Biochemist: The target is an AraC effector-binding domain-containing protein, or possibly one domain of it: MSTAKGASLKLTPQPEILTWPETHYVFLEKIGPFQNTAAQAWQELQQFVPGISEHNKITGFMSLYKVPPKIYRAGVSLAAAPQNLPEGLQYFKFDGGKYSRFVVTGPYSNLPEASGRVFQMVTEQKIQVRDDFNIENYVNDPKTTPEDQLITEILVPTV

The starting design is a 65-residue minibinder: MMTERERLEAELRETERRKRENAEEYRRKARKASEKNKRRFRIAYKRAEAAFNQKIAQLRRELAQ

Predicted starting complex, target first:
């Protein structure tokens, strides 16, 4: 018996150009292959969420990452600069700027394939990339959203 | 001296252990959390679980040769 689950990738074939706003970003950073660091970073961040939310308004969840230096950050955005930040977390006021946004619909397990496809499209379409962090933005809640309807934005910093 | 296969097997066991810890932590925190905080734990938990599953699948492919 075969299933169609995960058989086709639902990824926008063209980017939408937007300006990502200045963001108060609180995060854990790991250095190394993303197949190792992503799990570790998000597992550890989960432990800090109550402490963050006690004094701060969390407005979003996103990864920030750079491919060549293998920097992976799991984090949250806040409505304002952080208060009483738990020990072990870092804060960065992310300036934002111009991004090319691709949208992935489906389970998070599709994200490595989706990211590969995005960077392939960036190369094919000759989109000029800035030396800044890529963003993986998790738009909706996995508990109230069926996995095949999860929305993740992949944003590439572009000139 | 550890062989490449022994290294991969050890890494698989450790990855599976961490995945179990992630799920146990989530269940513990979600059971005690306010409705507001339950949503916040789910995103982090599910993203980590997906990454663990991807690593486990990769290690199993390497071990199968």

Where does it sit?

Structural biologist: Its second helix lies across the target's helical residues W42, Q46 and Y108, strand residues F61, E136 and Y138, and a loop carrying D141, P142 and K143. Its first helix passes target Q43 and Q47. All structures and binding changes here are computed rather than measured.

Biochemist: Which direction does binding move with Y45Q?

Structural biologist: Downward, in the prediction. Binder Y45, on helix 2, only grazes target Q46. The variant cannot be placed reliably, so the cause is uncertain.

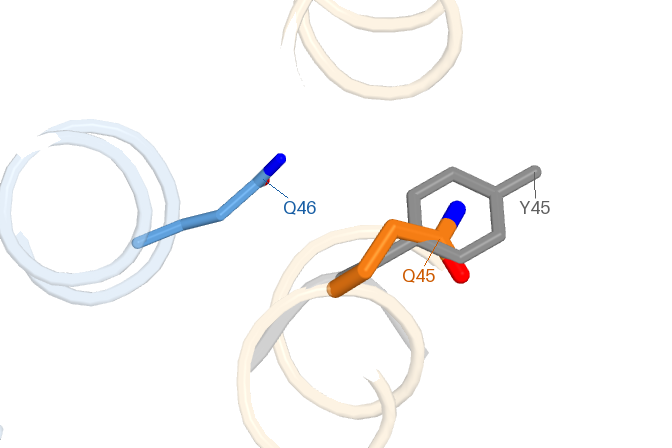
Y45Q beside target Q46, with the old side chain gray, the new one orange and target residues blue. Here and below, any dashes link polar atoms that lie close in one sampled model; some don't hold up in repeat predictions, and the text doesn't count them.

Biochemist: Does R42Y improve or worsen binding?

Structural biologist: It greatly improves predicted binding and is carried forward. On helix 2, arginine puts a positive charge against target K143. Tyrosine rests against both P142 and K143, and a neutral ring probably suits that proline and lysine better.

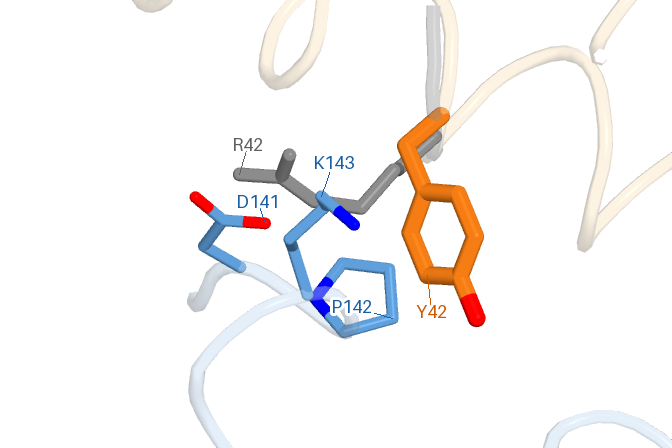
R42Y with target D141, P142 and K143.

Biochemist: Describe the binding consequence of R18Q.

Structural biologist: Decline, as modelled. Either residue at this helix 1 position just brushes target Q43, so the contacts leave the loss unexplained.

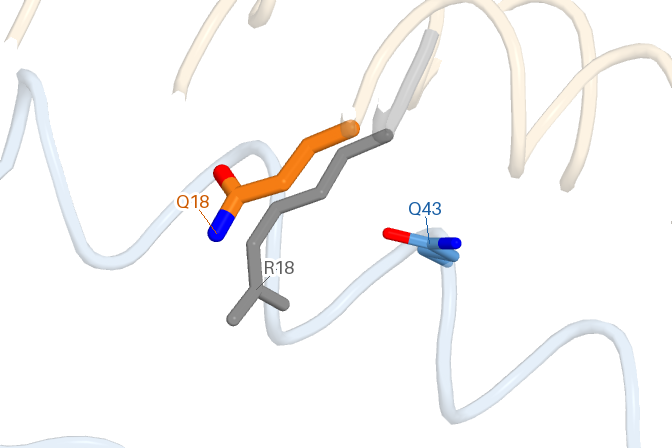
R18Q near target Q43.

Biochemist: True or false: relative to the best design so far, Y45K would favor binding.

Structural biologist: False; it is predicted to disfavor binding strongly. Lysine, like tyrosine, hardly reaches target Q46. Binder F41 gains contact with that glutamine, while binder R40 loses a hydrogen bond to the target's I58 backbone. Neither clearly explains so large a drop.

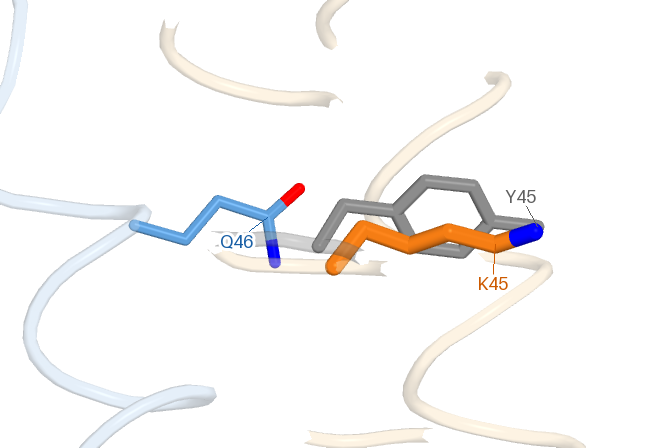
Y45K beside target Q46.

Biochemist: Does binding get worse or better with K29L?

Structural biologist: Better, by the prediction, and the substitution stays. The helix 1 lysine touches and hydrogen-bonds to target Q47, whereas leucine leans on Q46. Nonpolar packing may outweigh losing both that bond and the one from binder N37 to target S53.

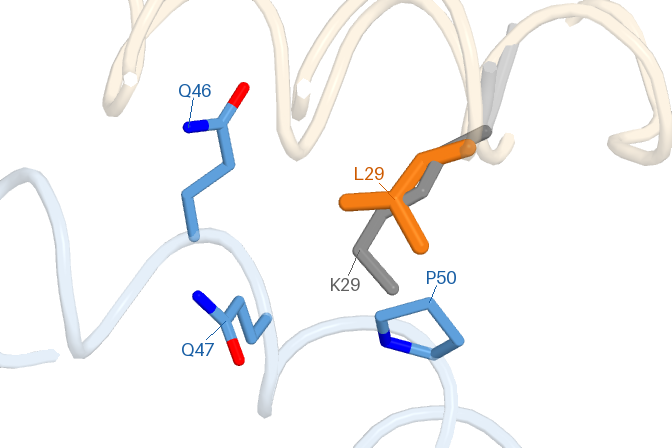
K29L with target Q46, Q47 and P50.

Biochemist: Which way does binding move with Q54H?

Structural biologist: Nowhere; the prediction stays about flat. Both side chains meet target P112 from helix 2. Binder R39 loses its packing against target D141, at no evident cost.

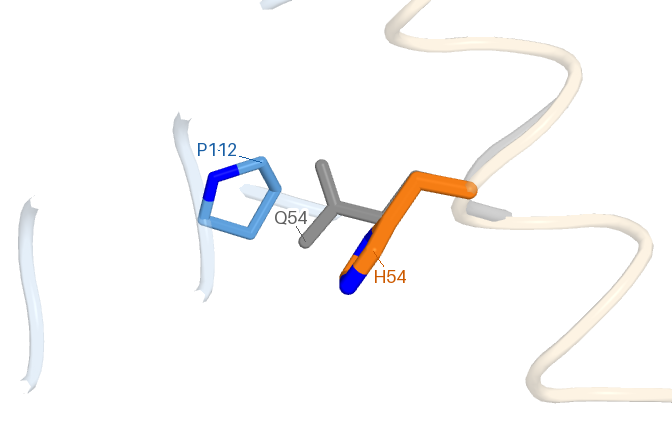
Q54H beside target P112.

Biochemist: Can you tell me whether F41L improves or worsens binding?

Structural biologist: It improves computed binding and joins the best design so far. Phenylalanine on helix 2 covers target V49 and P50; leucine meets Q46 and V49. The smaller hydrophobe may let its neighbours settle: binder N37 regains its bond to target S53 and binder R40 reaches V49, although binder K46 leaves target P142.

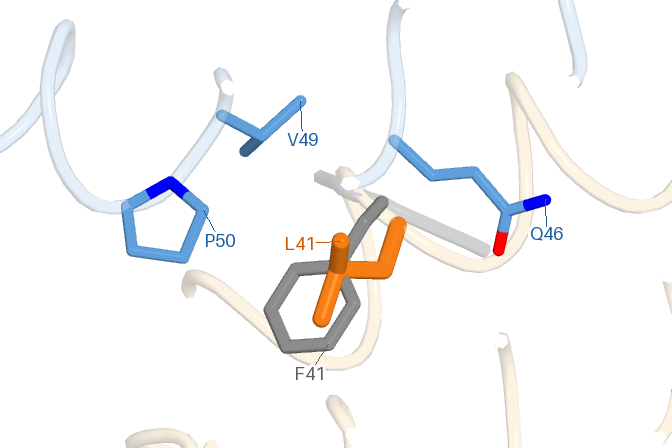
F41L with target Q46, V49 and P50.

Biochemist: What is the consequence of Y45W?

Structural biologist: Decline, in predicted binding. The larger ring still only skims target Q46. Binder K46 loses its salt bridge to target E147, which may contribute.

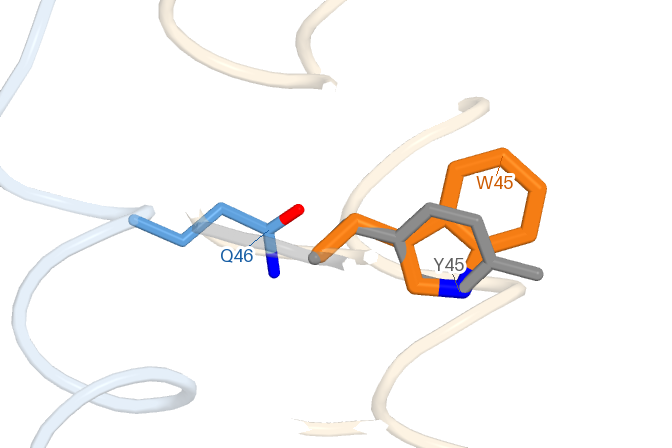
Y45W near target Q46.

Biochemist: True or false: Q54H would favor binding now that the binder carries L41.

Structural biologist: False; expected binding is again about the same. Histidine simply takes over glutamine's contact with target P112, and Q54 stays.

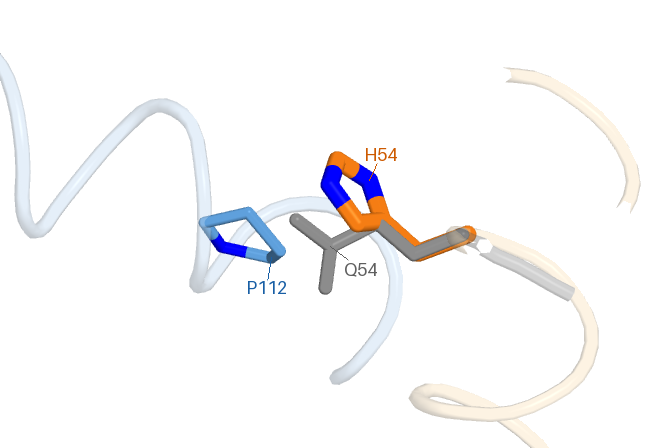
Q54H with target P112.

Biochemist: Is binding worse or better with E25A?

Structural biologist: Most likely neither, by the prediction. The helix 1 glutamate grazes target Q46 and Q47, and alanine only Q46. Binder R18 and Y26 gain backbone hydrogen bonds with target Q43 and Q46 respectively, while binder R39 leaves target K143.

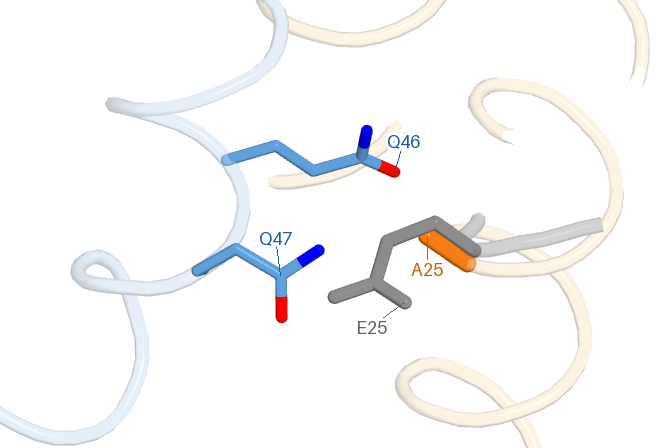
E25A near target Q46 and Q47.

Biochemist: Which direction does binding take with R47K?

Structural biologist: Sharply downward, as computed. From helix 2, arginine nestles against target W42, Y108, L111 and Y138, forms a salt bridge with E136 and hydrogen-bonds to Y138. Lysine keeps the bridge but loses L111 and the hydrogen bond. Despite contacts gained elsewhere, charge alone seems unable to replace arginine's broad, flat guanidinium group.

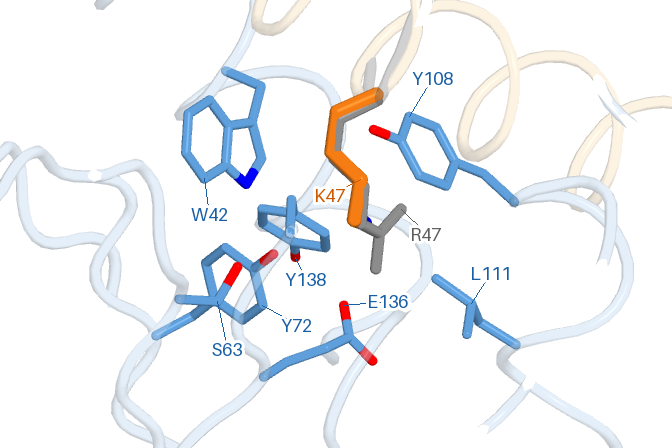
R47K among target W42, Y108, L111, E136 and Y138.

Biochemist: Does K55Y improve or worsen binding?

Structural biologist: Neither; the prediction looks neutral. The helix 2 lysine touches target Q35 and hydrogen-bonds to N36. Tyrosine lies against both, perhaps an even trade of bonding for packing.

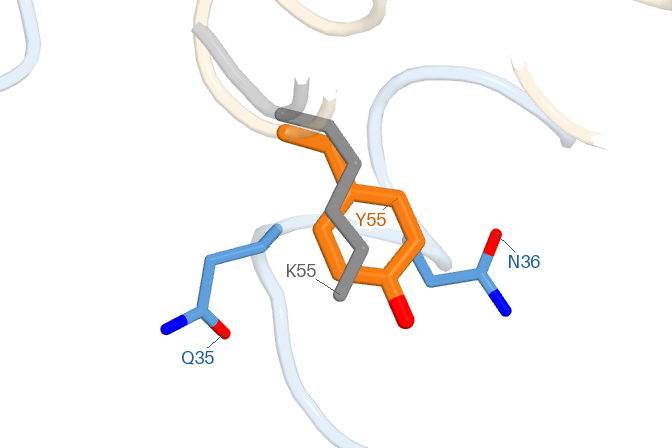
K55Y with target Q35 and N36.

Biochemist: Give me a verdict on the effect of E21H.

Structural biologist: None, as modelled. Both residues make only glancing contact with target Q43 from helix 1, so presumably little is at stake.

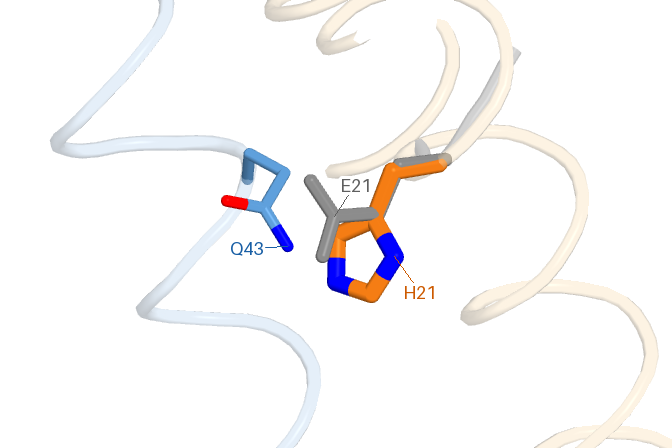
E21H near target Q43.

Biochemist: True or false: A44Y would favor binding.

Structural biologist: False; it is expected to disfavor it. Alanine on helix 2 fits against target W42 and Q46. Tyrosine also reaches L45, V49, F61 and V76, but those extra contacts may reflect crowding where a methyl group suffices.

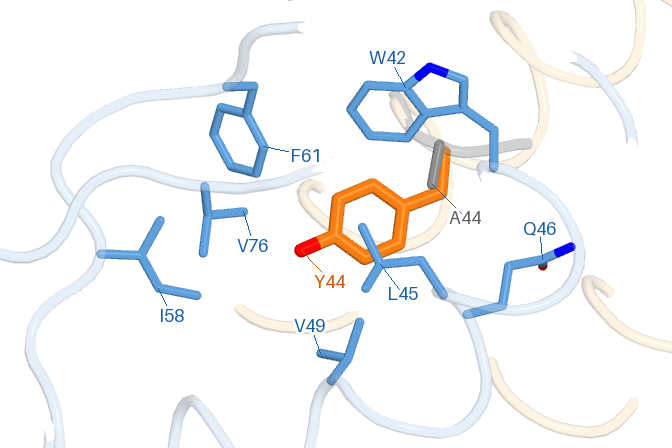
A44Y among target W42, L45, Q46, V49, F61 and V76.

Biochemist: Does binding get worse or better with R47D?

Structural biologist: Far worse, by the prediction, with no trustworthy placement for the variant. Aspartate is probably too short to reproduce arginine's packing, and its charge could repel target E136.

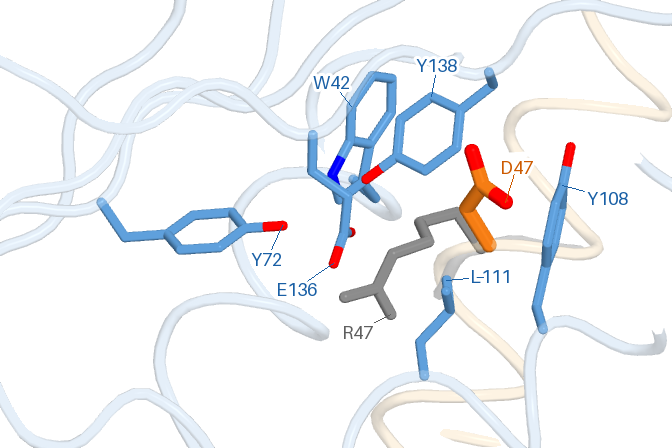
R47D, laid onto the earlier design's pose, with target W42, Y108, E136 and Y138.

Biochemist: Where does binding go with Y42R?

Structural biologist: Downward, as computed. The restored arginine touches target P142 and K143 just as tyrosine does, and binder I43 and K46 even gain contacts. That suggests the chemistry beside this loop matters more than contact alone.

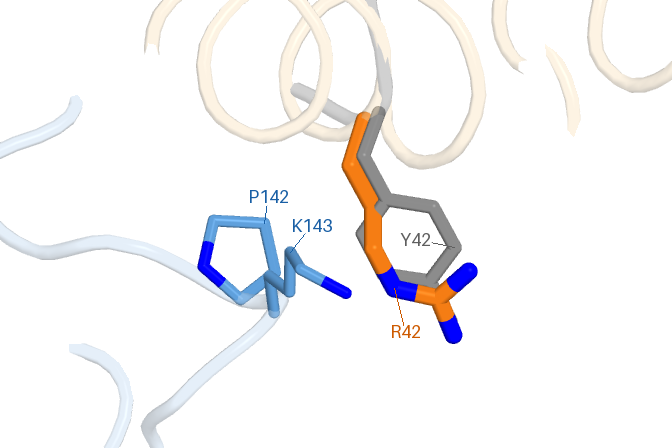
Y42R beside target P142 and K143.

Biochemist: Does A50Y improve binding or worsen it?

Structural biologist: It worsens predicted binding. Alanine on helix 2 sits against target Y108, and tyrosine extends to S109 and P112. Its bulk may disturb the neighbours: binder K46 loses its bridge to target E147, and binder R47 leaves target Y108, though it gains a hydrogen bond to Y72.

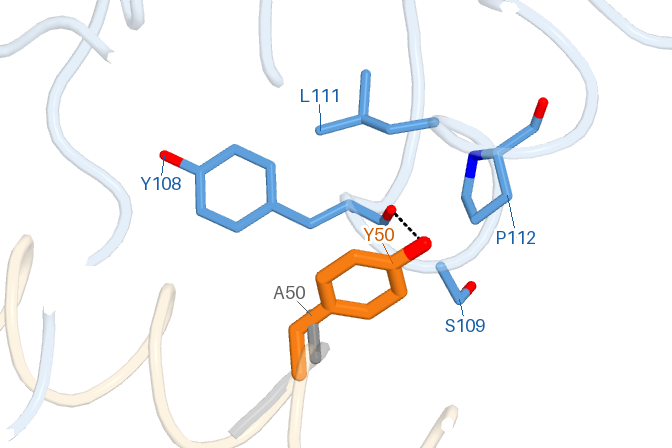
A50Y with target Y108, S109, L111 and P112.

Biochemist: Describe the consequence of R47W.

Structural biologist: Decline, and a large one in the prediction. Tryptophan still meets target W42, Y108 and L111, and hydrogen-bonds to Y72, but gives up E136 and Y138. Aromatic packing apparently cannot make up for arginine's polar interactions.

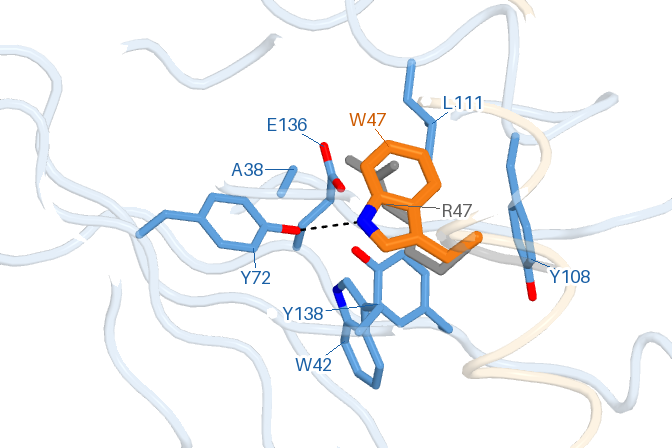
R47W among target W42, Y72, Y108, L111, E136 and Y138.

Biochemist: Which design ranks highest overall?

Structural biologist: K29L+F41L+R42Y, whose predicted binding is far better than the start's, with a confidently modelled interface. Its sequence is: MMTERERLEAELRETERRKRENAEEYRRLARKASEKNKRRLYIAYKRAEAAFNQKIAQLRRELAQ

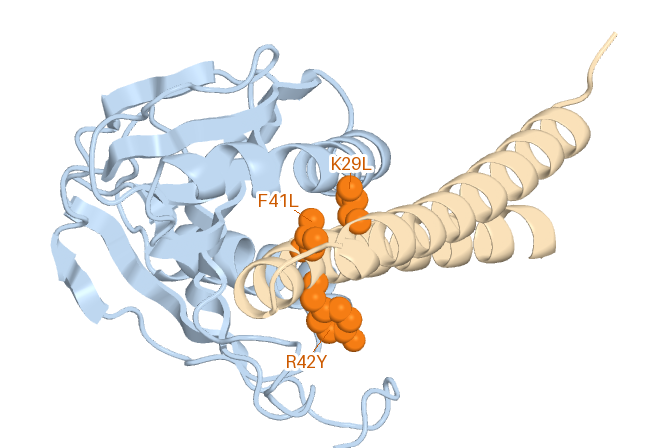
The final complex, target pale blue and binder pale orange, with binder L29, L41 and Y42 as orange spheres.

Biochemist: What does this target want from a binder?

Structural biologist: The predictions favor an interface carried by helix 2, with arginine at binder position 47 combining packing around target W42 and Y108 with polar bonds to E136 and Y138. Lysine, aspartate and tryptophan all fall far short. They also favor tyrosine over arginine at binder position 42, beside the target's P142 and K143, and leucines at binder positions 29 and 41, against target Q46.

On the binder, they argue for keeping A44 and A50 small, since tyrosine adds contacts yet ranks lower at both. They also favor retaining Y45 and R18, although direct contacts do not show why. Binder positions 21, 25, 54 and 55 tolerate the substitutions tried, without a clear predicted gain.